Target, a putative NTP binding protein with a STAS domain from Methylophaga (possibly one domain of the full protein): MTVSLDDATQRLIVSDVLTFETVAQNLAQSEPLIAELTTINVDLENVEHSDSAGLALLIQWLRMAKQQDKAIYFSNLPTQMQAMAKASGLETLLPQESL

Starting binder, a 121-residue nanobody (VHH): QVQLVESGGGSVQAGGSLRLSCAASGVTSSFFGVGWFRQAPGKQREFVAAIFVDVGLTYYADSVKGRFTITRDNAKNTMYLQMDSLKPEDTAVYYCNAQSVRSSSSVDSYWGQGTQVTVSS

Backbone model:
Amino acid sequence: MTVSLDDATQRLIVSDVLTFETVAQNLAQSEPLIAELTTINVDLENVEHSDSAGLALLIQWLRMAKQQDKAIYFSNLPTQMQAMAKASGLETLLPQESL
Amino acid sequence: QVQLVESGGGSVQAGGSLRLSCAASGVTSSFFGVGWFRQAPGKQREFVAAIFVDVGLTYYADSVKGRFTITRDNAKNTMYLQMDSLKPEDTAVYYCNAQSVRSSSSVDSYWGQGTQVTVSS
């Protein structure tokens, strides 16, 4: 499980599987990357499987961005994650990139 | 400083129910997530269930979906695992786990000492 910064696009690339066991590692890996950004763009295209642990991670990144007074956007949210956000009443909390 | 204490374990016949509790003390910040793991003799510890506190999302291992329910009492800093339709395969020591996010965006992880659940056929 990794999170990395794509230098060409300045997007945070999230890959592999998001689970309860990996959330702390993802938060630790992302902290120094987020510190370098003024606008945080999270790309979920390479996420192979996501569930409510993945959604909770996105909410935590929202909190980090708010704490640092930074804008954050999510792109390529997996369909499962969008459905979970809607079912949980959280869909309006996730700013999404329109294109 | 943060201490987690499990209770509610015991012996029950297959098909029965138990309710585990995990009480937290020494808490100086809210938890991000709280959950349960279990370890059977000779096996690796495995994830059972979790709740992400602020958003209220729950997460279950496939082996327990539909049989186990995790809940939390925010006022008491206590989480619960209701275990219904218990099977002998659920026999294990159950550990509670909590993750705390500090204002610096650091994540700390805390573990309880465990409580035994034994399900006989």
């Amino acid at each position: 499980m990794t999170v990395s910064l794509d230098d060409a696009t300045q997007r945070l690339i999230v890959s592999d599987v998001l689970t309860f066991e990996t959330v702390a590692q993802n938060l630790a890996q992302s902290e120094p990357l987020i510190a370098e950004l003024t606008t945080i763009n999270v790309d979920l295209e390479n996420v192979e499987h996501s569930d409510s642990a993945g959604l909770a991670l996105l909410i935590q990144w929202l909190r980090m961005a708010k704490q640092q007074d930074k804008a954050i956007y999510f792109s390529n949210l997996p369909t499962q994650m969008q459905a979970m956000a809607k079912a949980s009443g959280l869909e309006t909390l996730l700013p999404q990139e329109s294109l | 400083q943060v201490q987690l204490v499990e209770s509610g374990g015991g012996s029950v016949q297959a098909g029965g129910s138990l309710r585990l509790s995990c009480a937290a003390s020494g808490v100086t910040s809210s938890f991000f997530g709280v959950g349960w793991f279990r370890q059977a003799p000779g096996k690796q510890r495995e994830f059972v269930a979790a709740i992400f506190v602020d958003v209220g999302l729950t997460y279950y291992a496939d082996s327990v979906k539909g049989r186990f329910t995790i809940t939390r009492d925010n006022a008491k800093n206590t989480m619960y695992l209701q275990m219904d339709s218990l099977k002998p395969e659920d026999t294990a020591v159950y550990y509670c786990n909590a993750q705390s996010v500090r204002s610096s965006s650091s994540v700390d992880s805390y573990w309880g000492q465990g409580t035994q659940v034994t399900v006989s056929s």

The site is largely helical, spanning target V23 to P32 and S52 to R63, with L90 alongside and F20, E21 and D51 in loops. In the starting design, binder F37, F47, A50, F52, Y59 and Q99 gather around target F20. CDR2 also reaches target D51 through R63, while CDR1 and CDR3 meet target V23, A24, L27 and Q60. Residues are numbered sequentially along each chain, not by an antibody scheme, and substitutions always refer to the binder. All structures and rankings here are computed, and none is an experimental measurement.

The F52→L mutant ranks far lower than the starting design. In CDR2, F52 lies against target F20, A53 and A56, whereas the leucine version has no reliably predicted binding mode. Leucine is also hydrophobic, so the shape and breadth of the aromatic ring probably matter here.

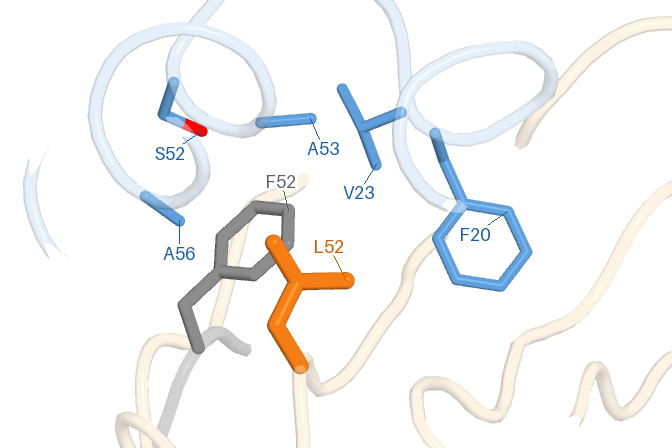
F52→L is shown with target F20, V23, A53 and A56, with the old side chain in gray, the new one in orange and target residues in blue. These views use one predicted model apiece and draw its polar contacts as dashes; a bond that most other predictions lack is treated as absent in the text.

Q99→R/S105→R, both in CDR3, also ranks far lower. Q99 rests on target F20, and S105 only grazes target E31 and M64. With two arginines, the binder cannot be placed with confidence. A long, charged side chain may suit the surroundings of target F20 poorly, but the two effects cannot be separated.

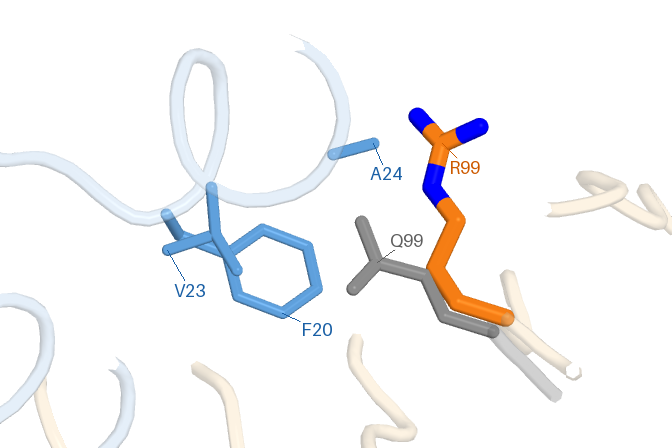
Q99→R, overlaid on the earlier design's pose, is shown with target F20, V23 and A24.

V34→I/Y59→N ranks higher and becomes the running best. In CDR1, V34 has no consistent contact, and I34 just brushes target F20. In CDR2, N59 gives up the tyrosine's packing on target T19, F20 and A53, but keeps a hydrogen bond to target D51 and adds one to S52. Binder D54 also gains a backbone hydrogen bond to target R63. A short amide that both donates and accepts hydrogen bonds plausibly suits the polar pair, though I34 may contribute too.

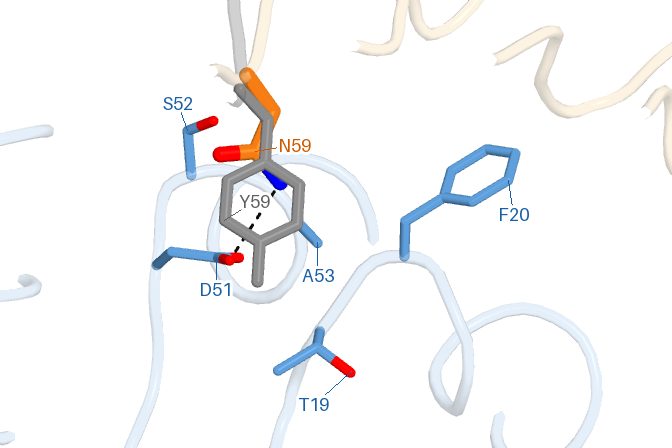
Y59→N is shown with target T19, F20, D51, S52 and A53.

With F32→M, the design ranks far lower than the running best. F32, in CDR1, covers target V23, A24, L27 and Q60. Methionine retains only V23 of these and shifts toward target A56 and L57, while binder Q99 loses its contact with target F20. A flexible chain seems a poor replacement for a rigid ring spanning two helical segments.

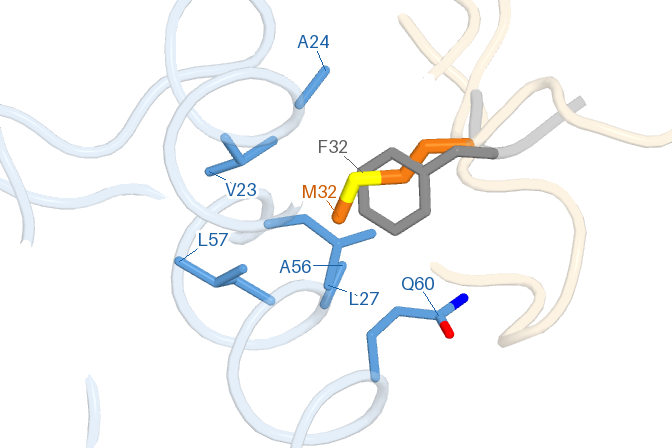
F32→M is shown with target V23, A24, L27, A56, L57 and Q60.

The F52→D/L57→Y mutant ranks far lower as well, and no dependable complex is predicted. The original phenylalanine contacts target F20, V23, A53 and A56, and the CDR2 leucine contacts target L55, A56 and L90. Placing a carboxylate in the first, nonpolar patch is likely costly, although the tyrosine may share responsibility.

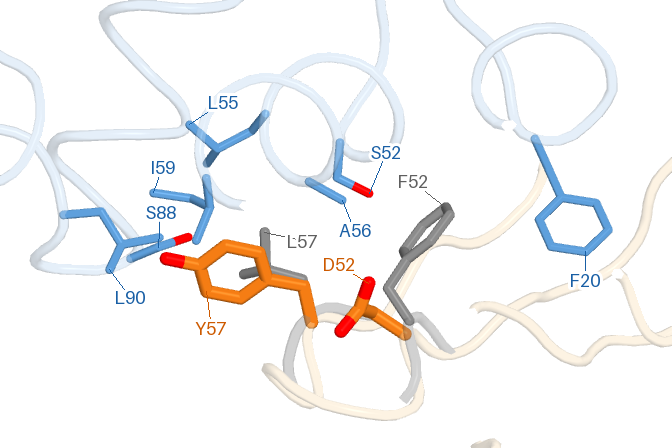
F52→D/L57→Y, overlaid on the earlier design's pose, is shown with target F20, S52, L55, A56 and L90.

G33→M, in CDR1, ranks far lower. The glycine makes only slight contact with target F20, yet methionine leaves the binder's placement uncertain. There may be no room for a side chain here, or the loop may need glycine's backbone freedom.

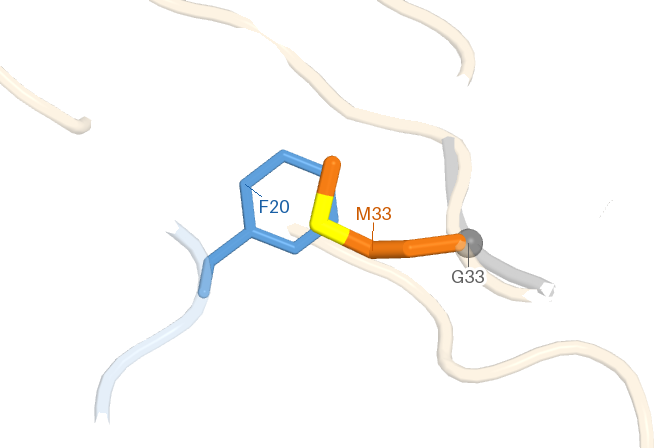
G33→M, overlaid on the earlier design's pose, is shown with target F20.

Two CDR1 substitutions, F32→L/G35→D, give a mutant that ranks far lower and has no well-defined pose. Leucine removes the ring that lies on target V23, A24, L27 and Q60, while aspartate puts a charge where G35 skims target F20. Either could account for the result.

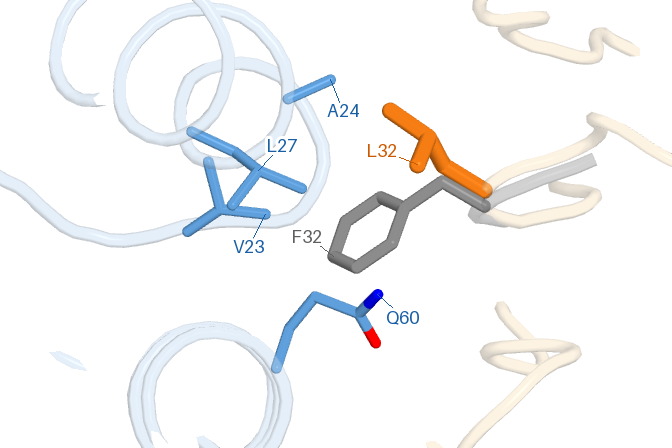
F32→L, overlaid on the earlier design's pose, is shown with target V23, A24, L27 and Q60.

G33→F/F52→L likewise ranks far lower, with no trustworthy binding mode. Both original residues border target F20, position 33 only lightly. Adding a ring there evidently does not make up for removing the one at position 52.

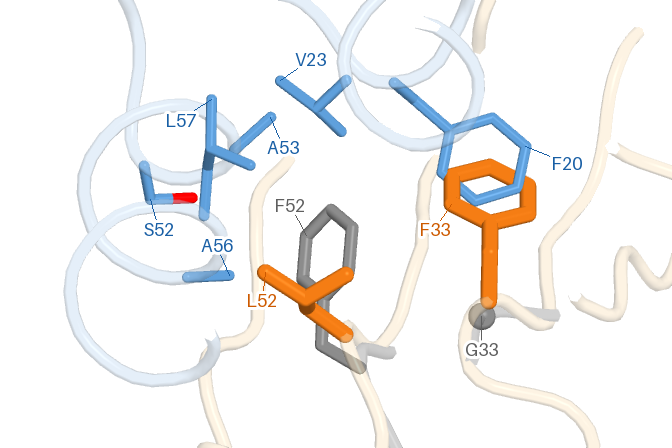
G33→F/F52→L, overlaid on the earlier design's pose, is shown with target F20, V23, A53 and A56.

The CDR2 substitution D54→E ranks higher and is carried forward. Both acids pack against target R63 and form a salt bridge with it. The backbone hydrogen bond to that arginine disappears, as does the packing of binder N59 on target D51, so the contacts alone do not explain the gain. The extra methylene may allow the charges to pair with less strain.

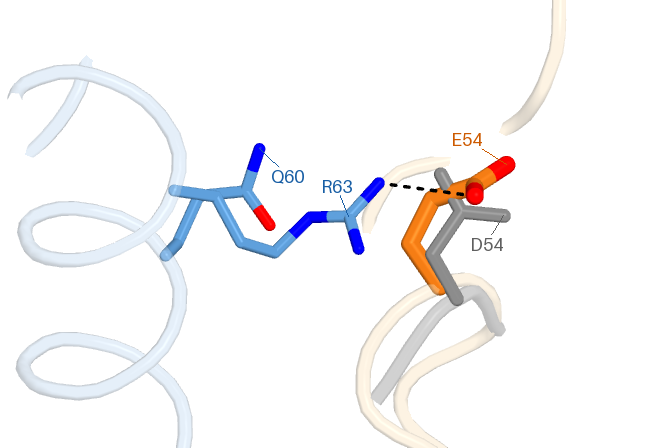
D54→E is shown with target Q60 and R63.

L57→Y/N59→I ranks lower than the new running best. Y57 keeps target L55 and A56, trades L90 for S52, and hydrogen-bonds to target S88. I59 packs on target S52 and A53 but cannot reproduce the asparagine's hydrogen bonds to D51 and S52. Binder T58 also loses its backbone bond to target S52. The lost polar contacts may outweigh the new one.

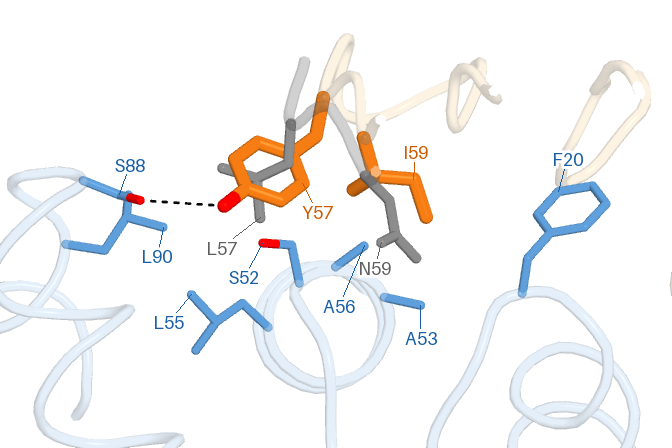
L57→Y/N59→I is shown with target S52, A53, L55, A56, S88 and L90.

For Q99→W, the mutant ranks far lower. Glutamine fits against target F20 and A24, whereas tryptophan yields no credible docked arrangement. The indole is probably too bulky for a space already shared by several binder residues.

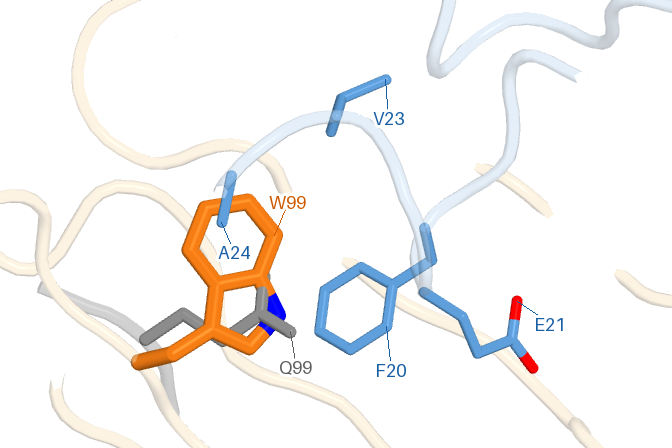
Q99→W is shown with target F20, E21, V23 and A24.

F52→Y/V55→L, both in CDR2, ranks far lower. Y52 keeps target F20, A53 and A56 and adds S52, while L55 adds target A56 to the valine's contact with I59. Binder F32 and N59 gain packing on target A56 and D51, respectively, but N59 loses its hydrogen bond to target S52. The larger side chains may disturb this polar edge, and the added packing brings no net benefit.

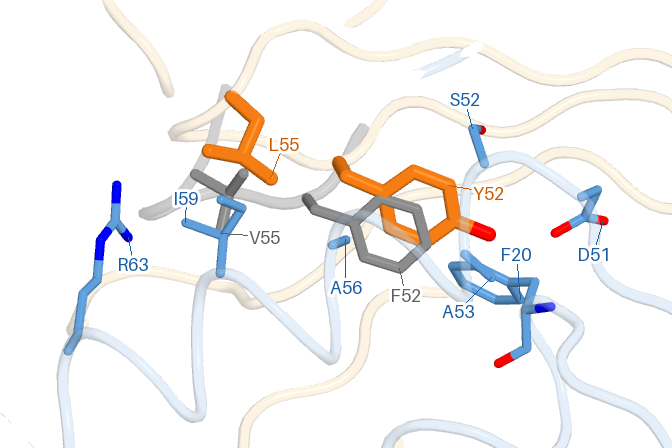
F52→Y/V55→L is shown with target F20, D51, S52, A53, A56 and I59.

The G33→A/E54→S mutant also ranks far lower. Alanine, like glycine, hardly meets target F20. Serine hydrogen-bonds to target Q60 but abandons the packing and salt bridge with R63. Losing the charge pair is a plausible cause, though even a methyl group at position 33 may be unfavorable.

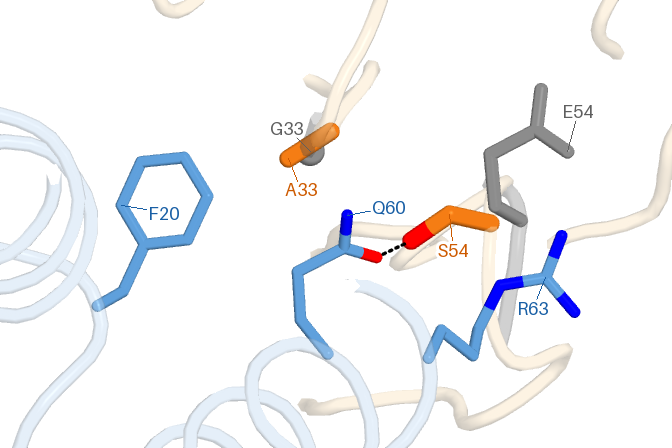
G33→A/E54→S is shown with target F20, Q60 and R63.

With V55→T/L57→M, the design ranks lower. Position 55 still touches target I59, and position 57 still touches target L55, A56 and L90, so the contacts offer no explanation. Threonine's hydroxyl or methionine's flexibility may be less suited to this hydrophobic surface.

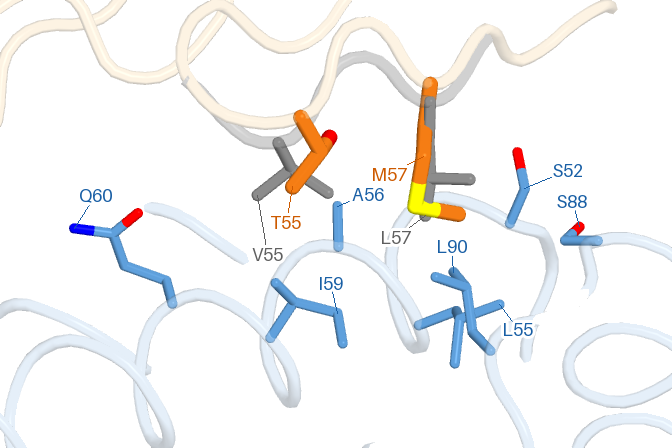
V55→T/L57→M is shown with target L55, A56, I59 and L90.

G33→S/N59→S ranks far lower. S33 now packs on target F20, while binder Q99 loses its contact with that ring, which suggests crowding. S59 keeps the hydrogen bond to target S52 but not the one to D51, perhaps because it is too short. Both changes could contribute.

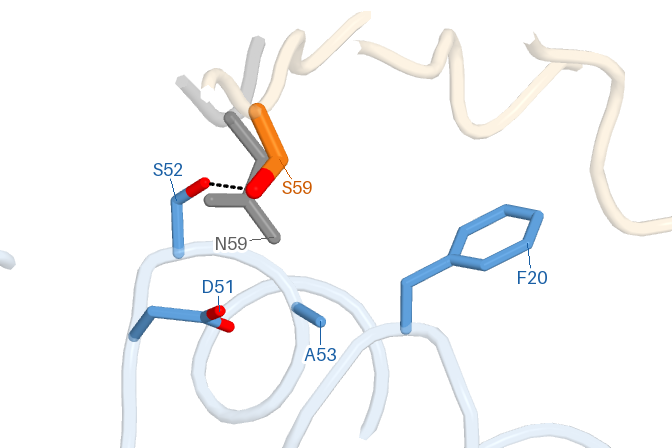
N59→S is shown with target F20, D51, S52 and A53.

N59→Y/S105→G, which restores the starting tyrosine, ranks far lower. Y59 packs on target F20 and D51 and hydrogen-bonds to D51, but no longer to S52. G105 replaces light contacts with target Q25 and A28 with a backbone hydrogen bond to E31, while binder V101 and V107 lose target A28 and Q25, respectively. CDR3 appears to shift, so the drop cannot be assigned to position 59 alone.

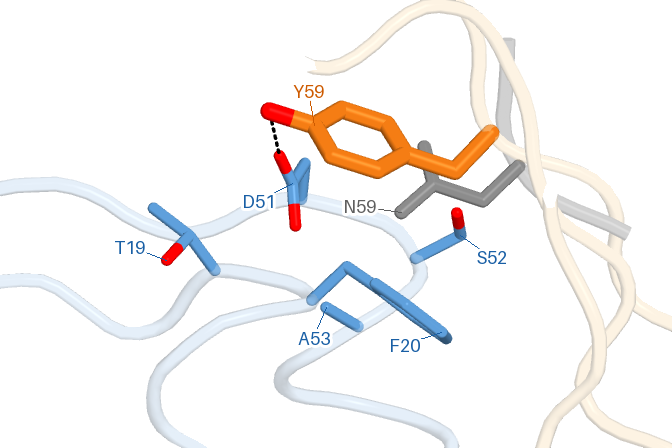
N59→Y is shown with target T19, F20, D51, S52 and A53.

The adjacent CDR2 substitutions L57→I/T58→Y rank higher and enter the running best. I57 keeps target L55 and A56, gives up L90, and gains S52 and I59, while binder V55 gains target Q60. Y58 makes the same backbone hydrogen bond to target S52 as threonine does. The β-branched isoleucine may sit more snugly along the helix, but its effect is not isolated from the tyrosine's.

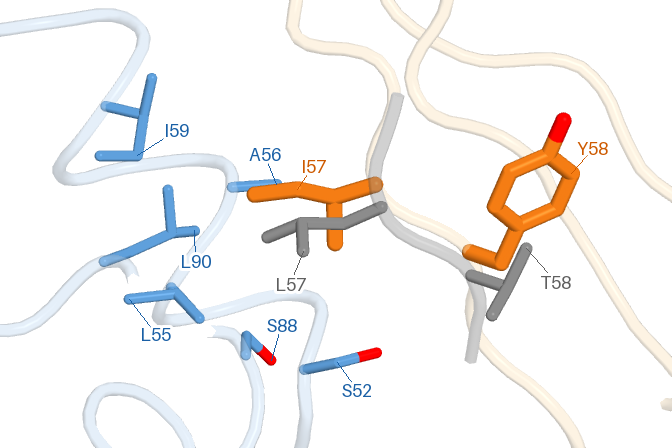
L57→I/T58→Y is shown with target S52, L55, A56, I59 and L90.

G33→L/V107→L ranks far lower, and its position on the target is unresolved. It enlarges both the glycine beside target F20 and the CDR3 valine that rests on target A24 and Q25. Given the result for G33→M, position 33 may be enough to explain this, leaving the effect of L107 unknown.

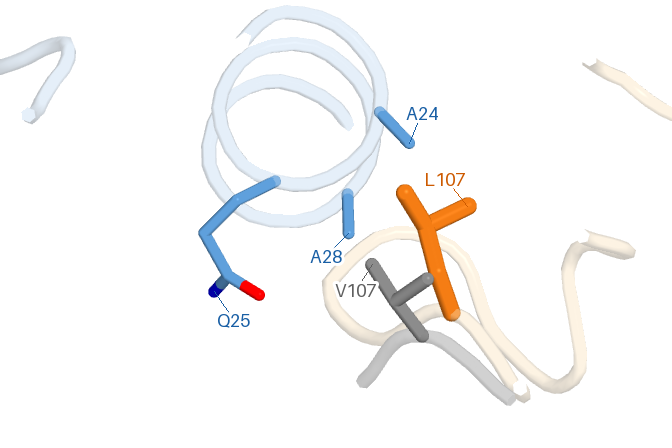
V107→L, overlaid on the earlier design's pose, is shown with target A24, Q25 and A28.

The best design overall carries V34→I/D54→E/L57→I/T58→Y/Y59→N. It ranks far higher than the starting design, and its interface is predicted with moderate confidence.

Final binder: QVQLVESGGGSVQAGGSLRLSCAASGVTSSFFGIGWFRQAPGKQREFVAAIFVEVGIYNYADSVKGRFTITRDNAKNTMYLQMDSLKPEDTAVYYCNAQSVRSSSSVDSYWGQGTQVTVSS

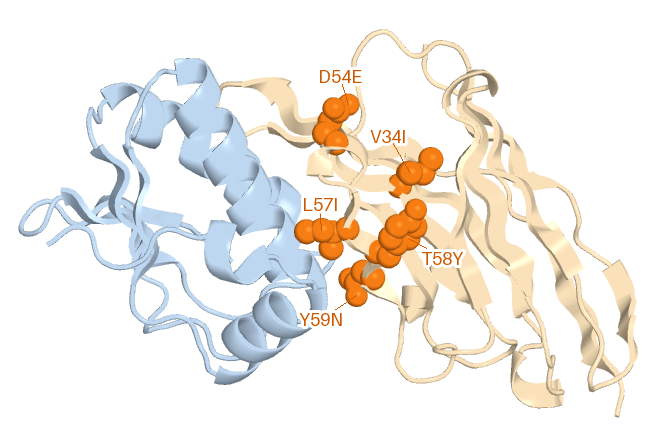
The final complex is shown with the target in pale blue, the binder in pale orange and the side chains that differ from the start as orange spheres.

For this target, the predictions favor a close-fitting hydrophobic core with specific polar contacts at its edges. Binder F37, F47, A50, F52 and Q99 enclose target F20, although the first three are never varied. Phenylalanine is preferred at binder position 52, against target F20, V23, A53 and A56, and at position 32, against target V23, A24, L27 and Q60. Compact branched side chains, binder V55 and I57, suit the helix bearing target L55, A56 and I59, while binder V101 and V107 cover the stretch from target A24 to A28. At the edges, the favored partners are a glutamate at binder position 54 for target R63, an asparagine at 59 for target D51 and S52, and the backbone of position 58 for target S52.

The predictions argue against replacing the phenylalanines at binder positions 32 and 52, and against adding bulk near target F20 at positions 33 and 99. Every mutant that replaces G33 ranks far lower, though only methionine is tested alone. Mutants that lose the salt bridge or either N59 hydrogen bond also rank lower, with the caveat that each carries a second substitution.